How does an antibody loop hold on to a surface where greasy and charged side chains lie side by side? Covering a leucine or a proline releases water and usually pays, but covering an arginine or an aspartate costs energy unless the binder supplies a polar partner. We meet that problem on a bacterial transcriptional regulator of the XRE family, at a site made of helices and loops.

Here is the target: MHLQSGETLRALMKQRGFSMARMGRYAGVSQSFIHRLCTGEKRSCKPRTAEHIAEALDVPVSLLFVLKESPTRGRNVHGSSTRKGSAA

Our binder is a nanobody, which starts as: QVQLVESGGGLVQAGGSLRLSCAASGFLSDNYIMHWYRQAPGKEREWVAAILVDVNEPHYADSVKGRFTISRDNAKNTVYLQMNSLKPEDTAVYYCNVDAKYDGGRRLSYWGQGTQVTVSA

This is the structural model for those sequences.
């Protein structure tokens, strides 16, 4: 899954009162992973992670994330594994 | 208390366009989300689009991307949904929803009464 906007993610977390540490615990990732999503340093995550983030913020997942593949990240793996998200 | 009034619905032929408006009155914080949802008869309510006023960024469901555009007139507290290339499957009651947060972390959600959009083949 590809994060559409780190600014949008940060604004939602602020609006909901959701800290980066709490979001990391909820989504099963580190606080620094959440921080990198918010700053745009990281723009992809696993589909399950994207679903948990959207659930925590109580918004549709497609508001925050899109399913996207690129040739450099286009290897598809089975199951809950991701296509390594979308590339910018 | 916030009140939301939708307008702009109607009957249109497939391929046509409509522009929905959602006018908000009452107190709103400077950090809220305006959503459009729709509900067809016998179906669950479906999210369509949103705009976050803090960052002024629009977002869309896959089923409407490239056809619908959400925009905001902050001076009038009004959000618009421009619907182009309408299809019969877009037929639904369209609701606007404001997702606002007040002091103390209390989360408040407000809904309009809805406006009917009917797209004939």
């Amino acid at each position: 899954m590809h994060l559409q906007s780190g600014e949008t993610l940060r604004a939602l977390m602020k609006q909901r009162g959701f800290s980066m540490a709490r979001m990391g615990r909820y989504a099963g990732v580190s606080q620094s992973f959440i921080h990198r999503l918010c700053t745009g340093e990281k723009r992809s995550c696993k589909p399950r992670t994207a679903e948990h983030i959207a659930e925590a913020l109580d918004v549709p997942v497609s508001l925050l994330f899109v399913l996207k593949e690129s040739p450099t990240r286009g290897r598809n793996v089975h199951g809950s594994s991701t296509r390594k998200g979308s590339a910018a | 208390q916030v009140q939301l009034v939708e307008s702009g619905g109607g009957l249109v032929q497939a391929g046509g366009s409509l522009r929905l408006s959602c006018a908000a009155s009452g107190f709103l914080s400077d950090n809220y989300i305006m959503h459009w949802y729709r509900q067809a008869p016998g179906k669950e309510r479906e999210w369509v689009a949103a705009i976050l006023v803090d960052v002024n960024e629009p977002h869309y469901a896959d089923s409407v991307k490239g056809r619908f555009t959400i925009s905001r007139d902050n001076a009038k507290n009004t959000v618009y949904l421009q619907m182009n290339s309408l299809k019969p499957e877009d037929t639904a009651v369209y609701y606007c929803n404001v997702d606002a947060k007040y002091d103390g972390g209390r989360r408040l959600s407000y809904w309009g009464q809805g406006t009917q959009v009917t797209v004939s083949a």

Residues are numbered sequentially along each chain, without an antibody scheme. Every structure and effect here comes from a prediction of the interface, and nothing is measured. Each trial alters the best design so far, the parent, and the model cannot place our first parent on the target with confidence.

Trial 1 swaps lysine 101 to glutamine in the binder's CDR3, with no reliable contacts to start from. By the model, binding is about as likely as before. The placement remains uncertain, so we learn little about this position, and the parent stays.

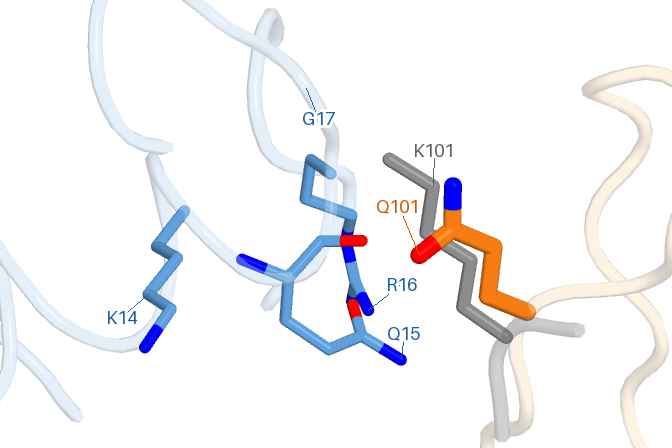
Lysine 101 to glutamine near target Gln15 and Arg16, with the old side chain gray, the new one orange and target residues blue. Only one of the repeated predictions is pictured each time, with dashes for its possible hydrogen bonds; only those that persist from model to model count as bonds in the text.

Trial 2 makes a pair of swaps in CDR2, valine 55 to isoleucine and histidine 59 to proline, again without known contacts. The pair is computed to be favorable and becomes the parent. A defined complex appears, with binder Ile55 against target Thr8 and binder Pro59 against target Leu63. Extra nonpolar surface and a stiffer backbone could both help, but we cannot divide the credit.

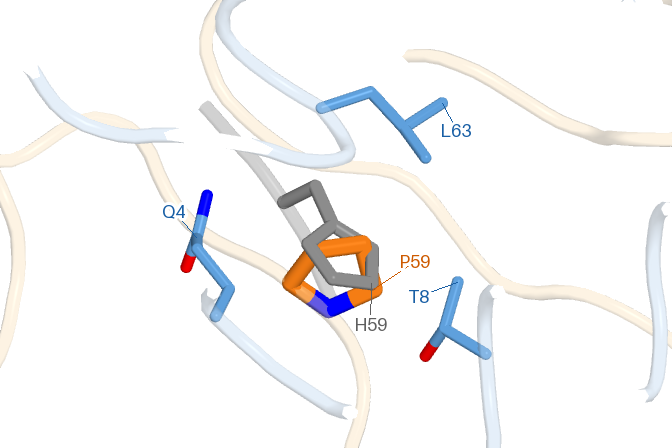
Histidine 59 to proline, with target Gln4, Thr8 and Leu63.

Trial 3 changes leucine 52 to tyrosine, at a CDR2 position that rests on target Leu12. The variant is far less likely to bind, by the model, and is dropped. It has no settled position on the target, probably because a broad, rigid ring cannot fit where leucine meets leucine.

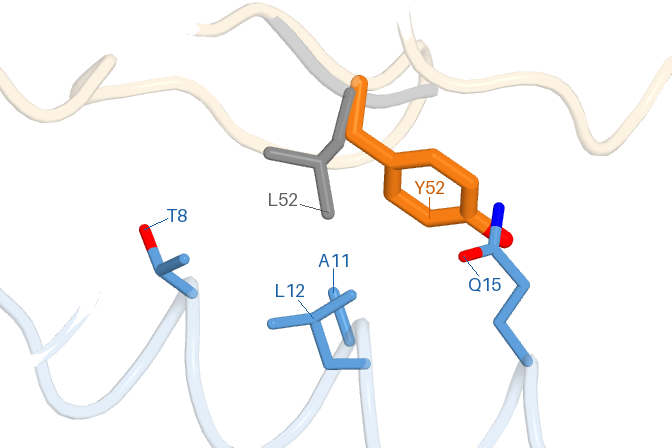
Leucine 52 to tyrosine, laid onto the parent's pose beside target Thr8, Ala11, Leu12 and Gln15.

In trial 4 we take asparagine 31 to threonine in CDR1. The asparagine lies against target Gln15 and hydrogen bonds to it. The computed effect is neutral, and we keep the parent. Threonine makes no lasting contact, which suggests that this hydrogen bond is worth little, as is common where water can substitute.

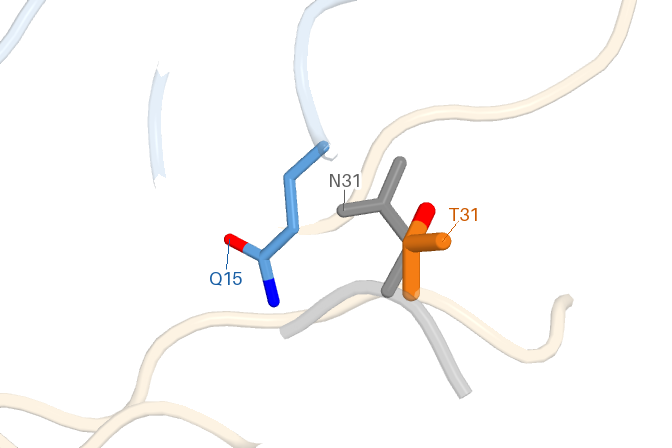
Asparagine 31 to threonine, with target Gln15.

Trial 5 swaps isoleucine 33 to tyrosine, replacing a CDR1 side chain that touches target Leu12 and Gln15. This is computed to be strongly unfavorable, so the isoleucine stays. The model can no longer place the binder reliably. As at position 52, the space beside target Leu12 seems too tight for tyrosine.

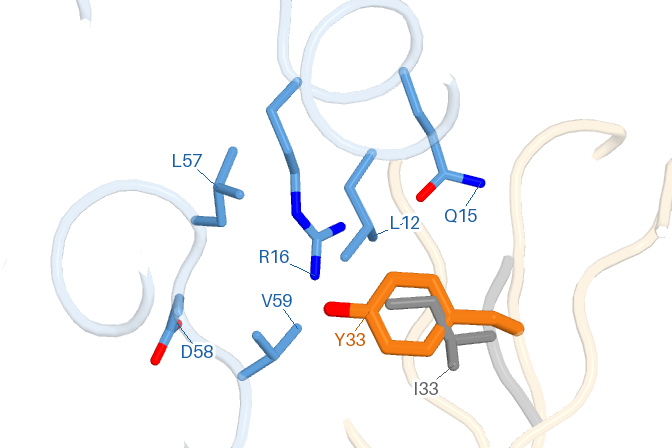
Isoleucine 33 to tyrosine, overlaid on the parent's pose with target Leu12, Gln15, Arg16 and Leu57 through Val59.

Trial 6 turns aspartate 99 to glutamine in CDR3, where the aspartate forms a salt bridge with target Arg16. By the model, the variant is more likely to bind, and it takes over as parent. Gln99 hydrogen bonds to target Asp58, including its backbone, and binder His35 now meets target Pro60. Why give up a salt bridge? Presumably an acid here attracts the arginine but repels the nearby aspartate, whereas a longer, neutral amide can donate hydrogen bonds to it.

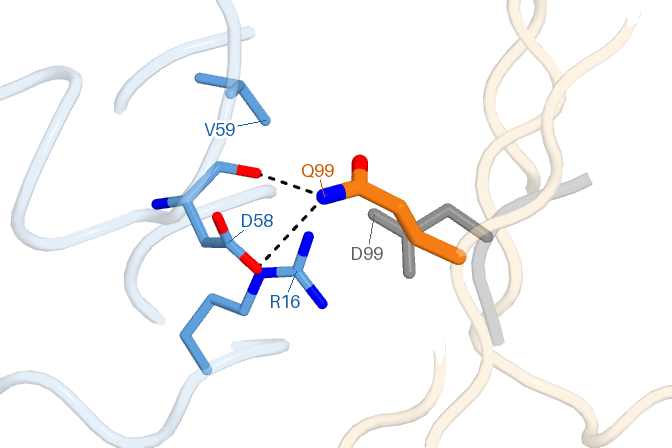
Aspartate 99 to glutamine, with target Arg16, Asp58 and Val59.

Trial 7 combines alanine 50 to serine with proline 59 to lysine. Both original CDR2 residues sit against target Leu63. The combination is computed to be unfavorable and is set aside. Ser50 only grazes that leucine, while Lys59 keeps the contact, and also touches and hydrogen bonds to target Thr8. The binder shifts, gaining a hydrogen bond from its Glu57 to that threonine but losing its His35 and Asp62 contacts with target Pro60 and Val66. The new polar bonds apparently fail to repay the disturbed nonpolar fit, though either swap could be responsible.

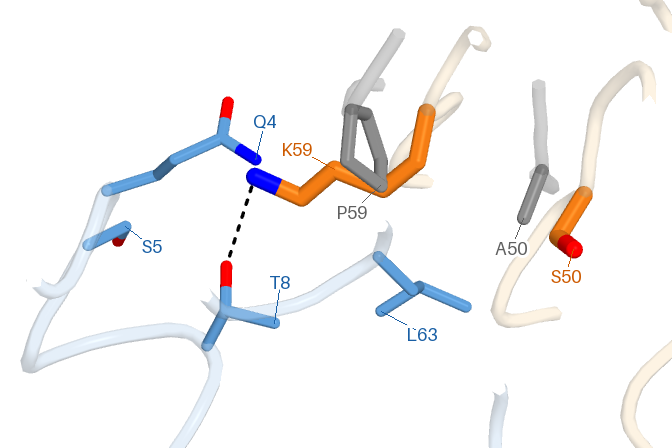
Proline 59 to lysine and alanine 50 to serine, with target Gln4, Ser5, Thr8 and Leu63.

Trial 8 changes only proline 59 to isoleucine, at that same contact with target Leu63. The model finds binding much less likely, and the proline remains. No dependable complex emerges. Being nonpolar is evidently insufficient here, and proline's compact ring or its restraint on the backbone may be what counts.

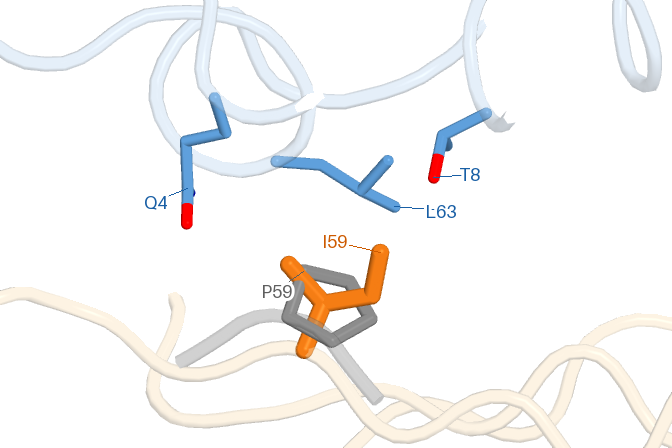
Proline 59 to isoleucine, laid onto the parent's pose near target Gln4, Thr8 and Leu63.

Trial 9 takes tyrosine 32 to tryptophan, at a CDR1 position with no persistent target contact. The predicted chance of binding hardly moves, and neither does our choice of parent. The tryptophan just brushes target Gln15, so its added surface probably goes largely unused.

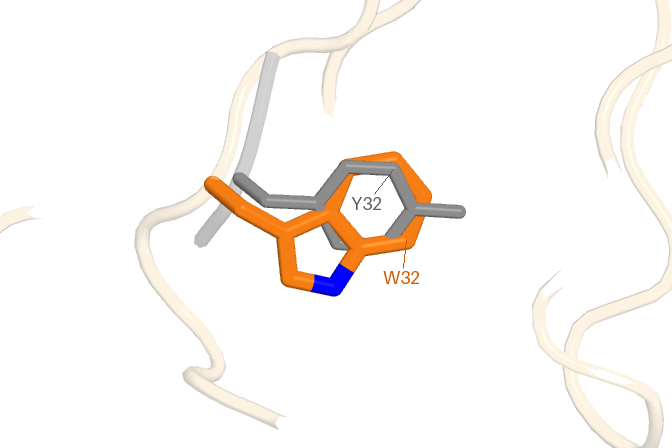
Tyrosine 32 to tryptophan, with no target residue close enough to draw.

For trial 10 we swap asparagine 31 to tyrosine, where the asparagine leans on target Gln15. The swap is computed to make no real difference and is not kept. Tyrosine leans on the same glutamine, suggesting an open edge with room for a ring but no reward for it.

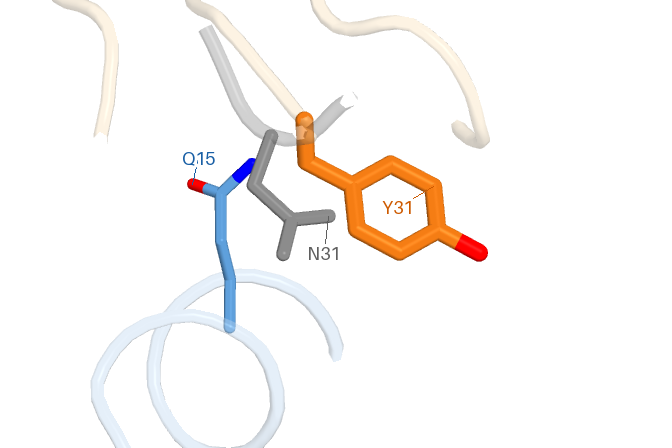
Asparagine 31 to tyrosine, with target Gln15.

Trial 11 pairs proline 59 to histidine with glutamine 99 to lysine. The proline touches target Leu63, and the glutamine hydrogen bonds to target Asp58. This variant is far less likely to bind, by the model, and we discard it. Its placement becomes uncertain. Histidine restores the starting residue, and lysine brings positive charge close to target Arg16, so either or both could be at fault.

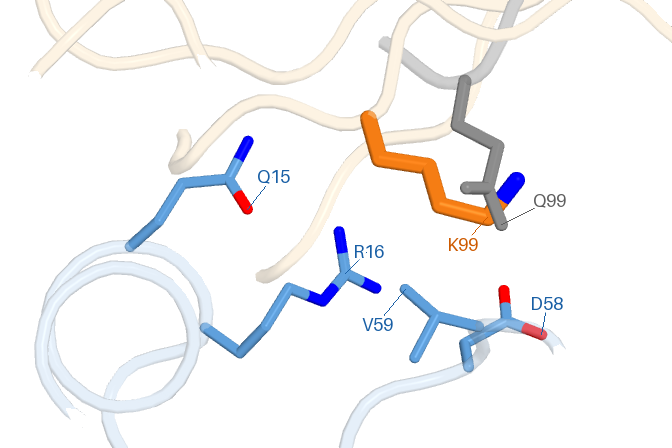
Glutamine 99 to lysine, with target Gln15, Arg16, Asp58 and Val59.

Trial 12 changes asparagine 31 to glutamine and tyrosine 32 to histidine. The first touches target Gln15, while the second has no regular partner. The computed outcome is essentially unchanged, so the parent stands. Gln31 keeps the contact and His32 finds none, consistent with a tolerant stretch of CDR1.

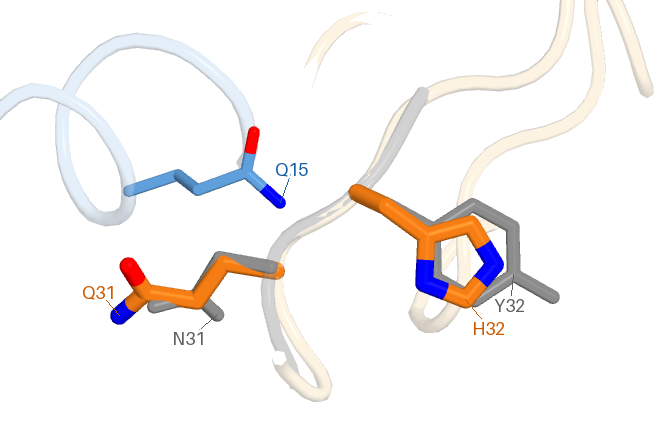
Asparagine 31 to glutamine and tyrosine 32 to histidine near target Gln15, with the old binder laid onto the new pose.

Trial 13 brings isoleucine 55 to proline together with arginine 107 to asparagine. The isoleucine rests on target Ala11, and the arginine, in CDR3, lightly touches target Arg16 and Asp58. Together they are computed to be very unfavorable, and neither is kept. The model loses track of where the binder sits. Proline might distort CDR2, and asparagine removes a positive charge near the target's aspartate, but this trial cannot separate those explanations.

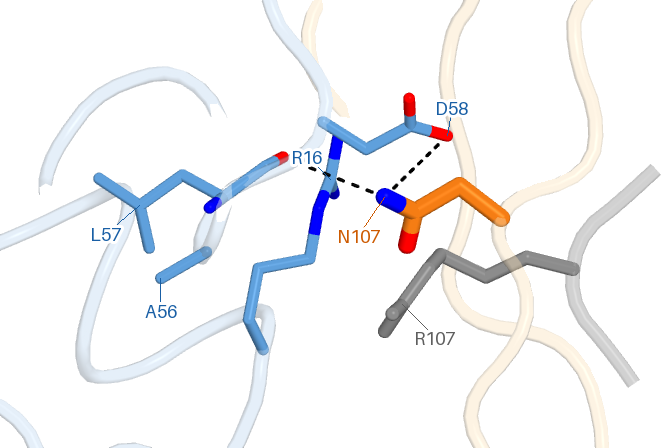
Arginine 107 to asparagine, with target Arg16, Ala56, Leu57 and Asp58.

Trial 14 swaps valine 53 to isoleucine in CDR2 and lysine 101 to glutamine in CDR3. Neither old residue holds a steady contact. Binding becomes more likely, by the model, and both swaps go forward. Ile53 still has no partner, and Gln101 skims target Gln15 and Arg16. Binder Asn31 regains its hydrogen bond to target Gln15, while binder His35 leaves target Pro60. Removing a positive charge near the arginine may help, but these contacts explain little. The same glutamine was neutral in trial 1, on a parent with no settled placement, so the credit stays with the pair.

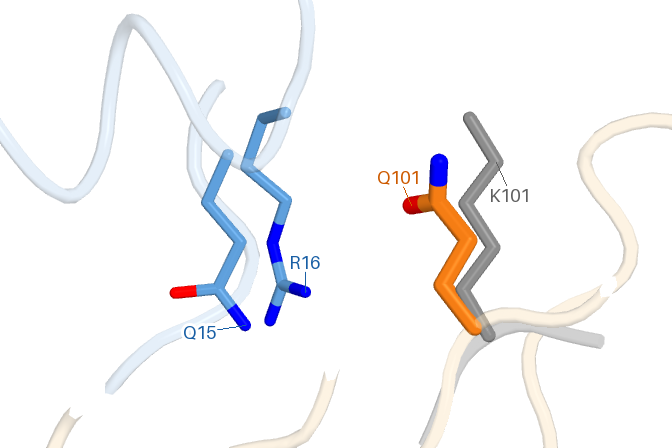
Lysine 101 to glutamine, with target Gln15 and Arg16.

Trial 15 tries isoleucine 55 to leucine. In this parent, the isoleucine makes only glancing contact with target Glu7, Thr8 and Ala11. The swap is computed to be favorable, giving us a new parent. Leu55 settles against target Glu7 and Thr8, although binder Asn31 lies less closely on target Gln15. Leucine branches farther from the backbone, which likely helps it reach the carbon-rich parts of those polar side chains.

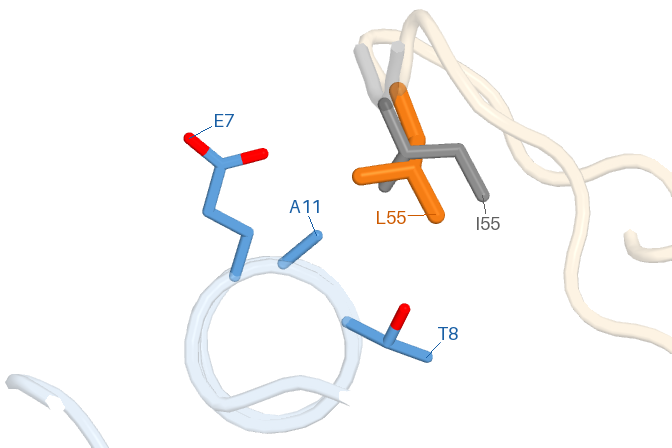
Isoleucine 55 to leucine, with target Glu7, Thr8 and Ala11.

Trial 16 joins leucine 52 to valine, at the contact with target Leu12, and alanine 100 to leucine, at a CDR3 position with no steady partner. By the model, the result is less likely to bind, and the parent is retained. Val52 still reaches target Leu12, while Leu100 finds nothing. The binder moves, bringing its Ile33 onto that target leucine, but its Asn31 loses the hydrogen bond to target Gln15 and its Arg107 comes off target Arg16. The shorter valine may draw the binder out of position, though Leu100 could also disturb CDR3.

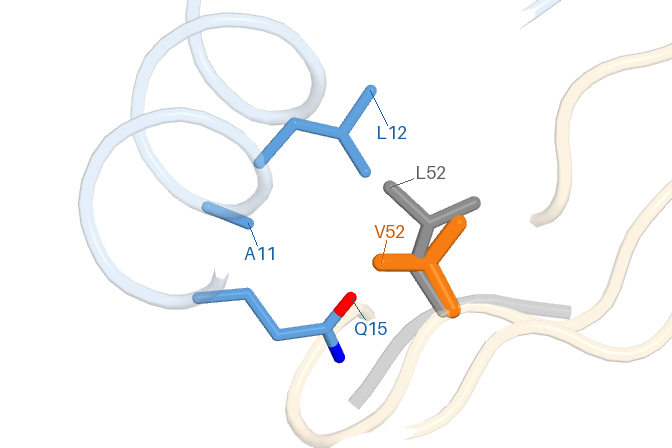
Leucine 52 to valine near target Ala11, Leu12 and Gln15, with the old binder laid onto the new pose.

Trial 17 changes leucine 52 to histidine and glutamine 99 to arginine. The leucine covers target Leu12, and the glutamine hydrogen bonds to the backbone of target Asp58. The pair is computed to be sharply unfavorable and is abandoned. No trustworthy placement survives. A polar ring against a leucine and a positive charge near target Arg16 are both plausible causes.

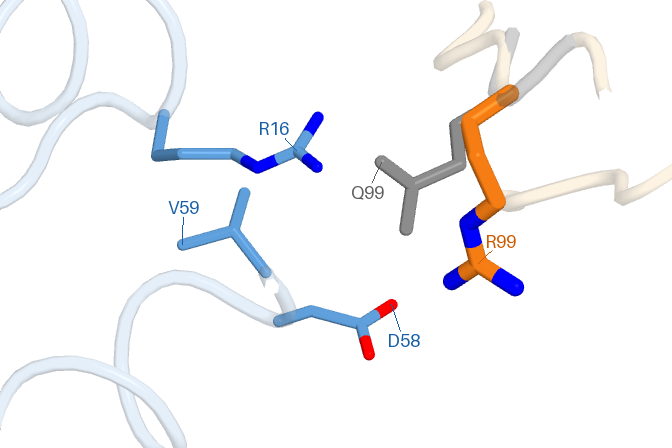
Glutamine 99 to arginine, laid onto the parent's pose with target Arg16, Asp58 and Val59.

Trial 18 takes leucine 55 to isoleucine and aspartate 103 to proline. The leucine touches target Glu7 and Thr8, while the aspartate, in CDR3, has no lasting contact. The model makes this variant less likely to bind, so we keep the parent. Ile55 holds target Glu7 but loses Thr8, and Pro103 finds no partner, while binder Asn31 settles back against target Gln15. Undoing the swap from trial 15 could account for the decline, leaving the proline's own effect unknown.

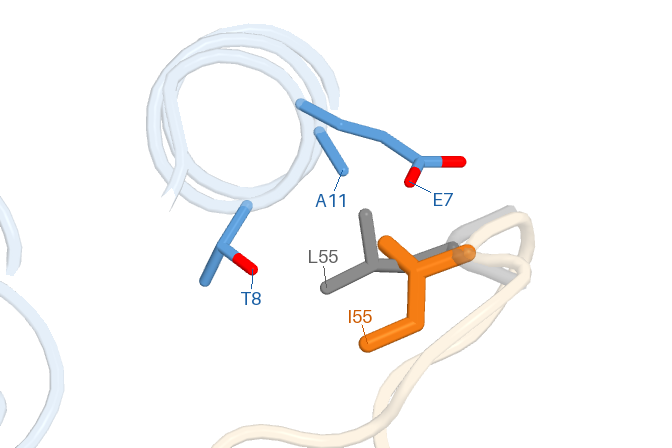
Leucine 55 to isoleucine near target Glu7, Thr8 and Ala11, with the old binder laid onto the new pose.

The best design overall is therefore the one from trial 15: QVQLVESGGGLVQAGGSLRLSCAASGFLSDNYIMHWYRQAPGKEREWVAAILIDLNEPPYADSVKGRFTISRDNAKNTVYLQMNSLKPEDTAVYYCNVQAQYDGGRRLSYWGQGTQVTVSA

It carries Ile53, Leu55, Pro59, Gln99 and Gln101. By the model, it is far more likely to bind than the starting nanobody, and its interface is predicted with confidence.

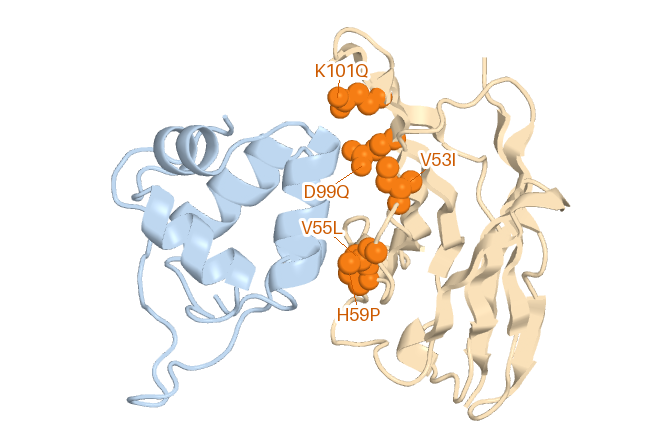
The final complex, with the target pale blue, the binder pale orange and side chains that differ from the start as orange spheres.

So what does this target want? The predictions favor closely fitted, nonpolar side chains in CDR2: Leu52 on target Leu12, Leu55 on target Glu7 and Thr8, and Pro59 on target Thr8 and Leu63. The framework extends that surface, with Tyr37 on target Pro60, Trp47 on target Pro60, Ser62 and Leu63, and Asp62 on target Val66, while binder Lys65 and the backbone of Tyr60 hydrogen bond to target Gln4. No trial tests those framework positions.

Beside the target's charged pair, Arg16 and Asp58, the predictions favor a neutral amide at binder position 99, bonded to the aspartate's backbone. Binder Arg107 forms a salt bridge with that aspartate despite lying close to the target's arginine. Binder positions 31 and 32 hydrogen bond to target Gln15, the latter through its backbone, and accept varied side chains.

The predictions argue against tyrosine at binder positions 33 and 52, isoleucine in place of Pro59, and aspartate at 99. Positive charge at 99 is suspect too, although it is only tried alongside other swaps.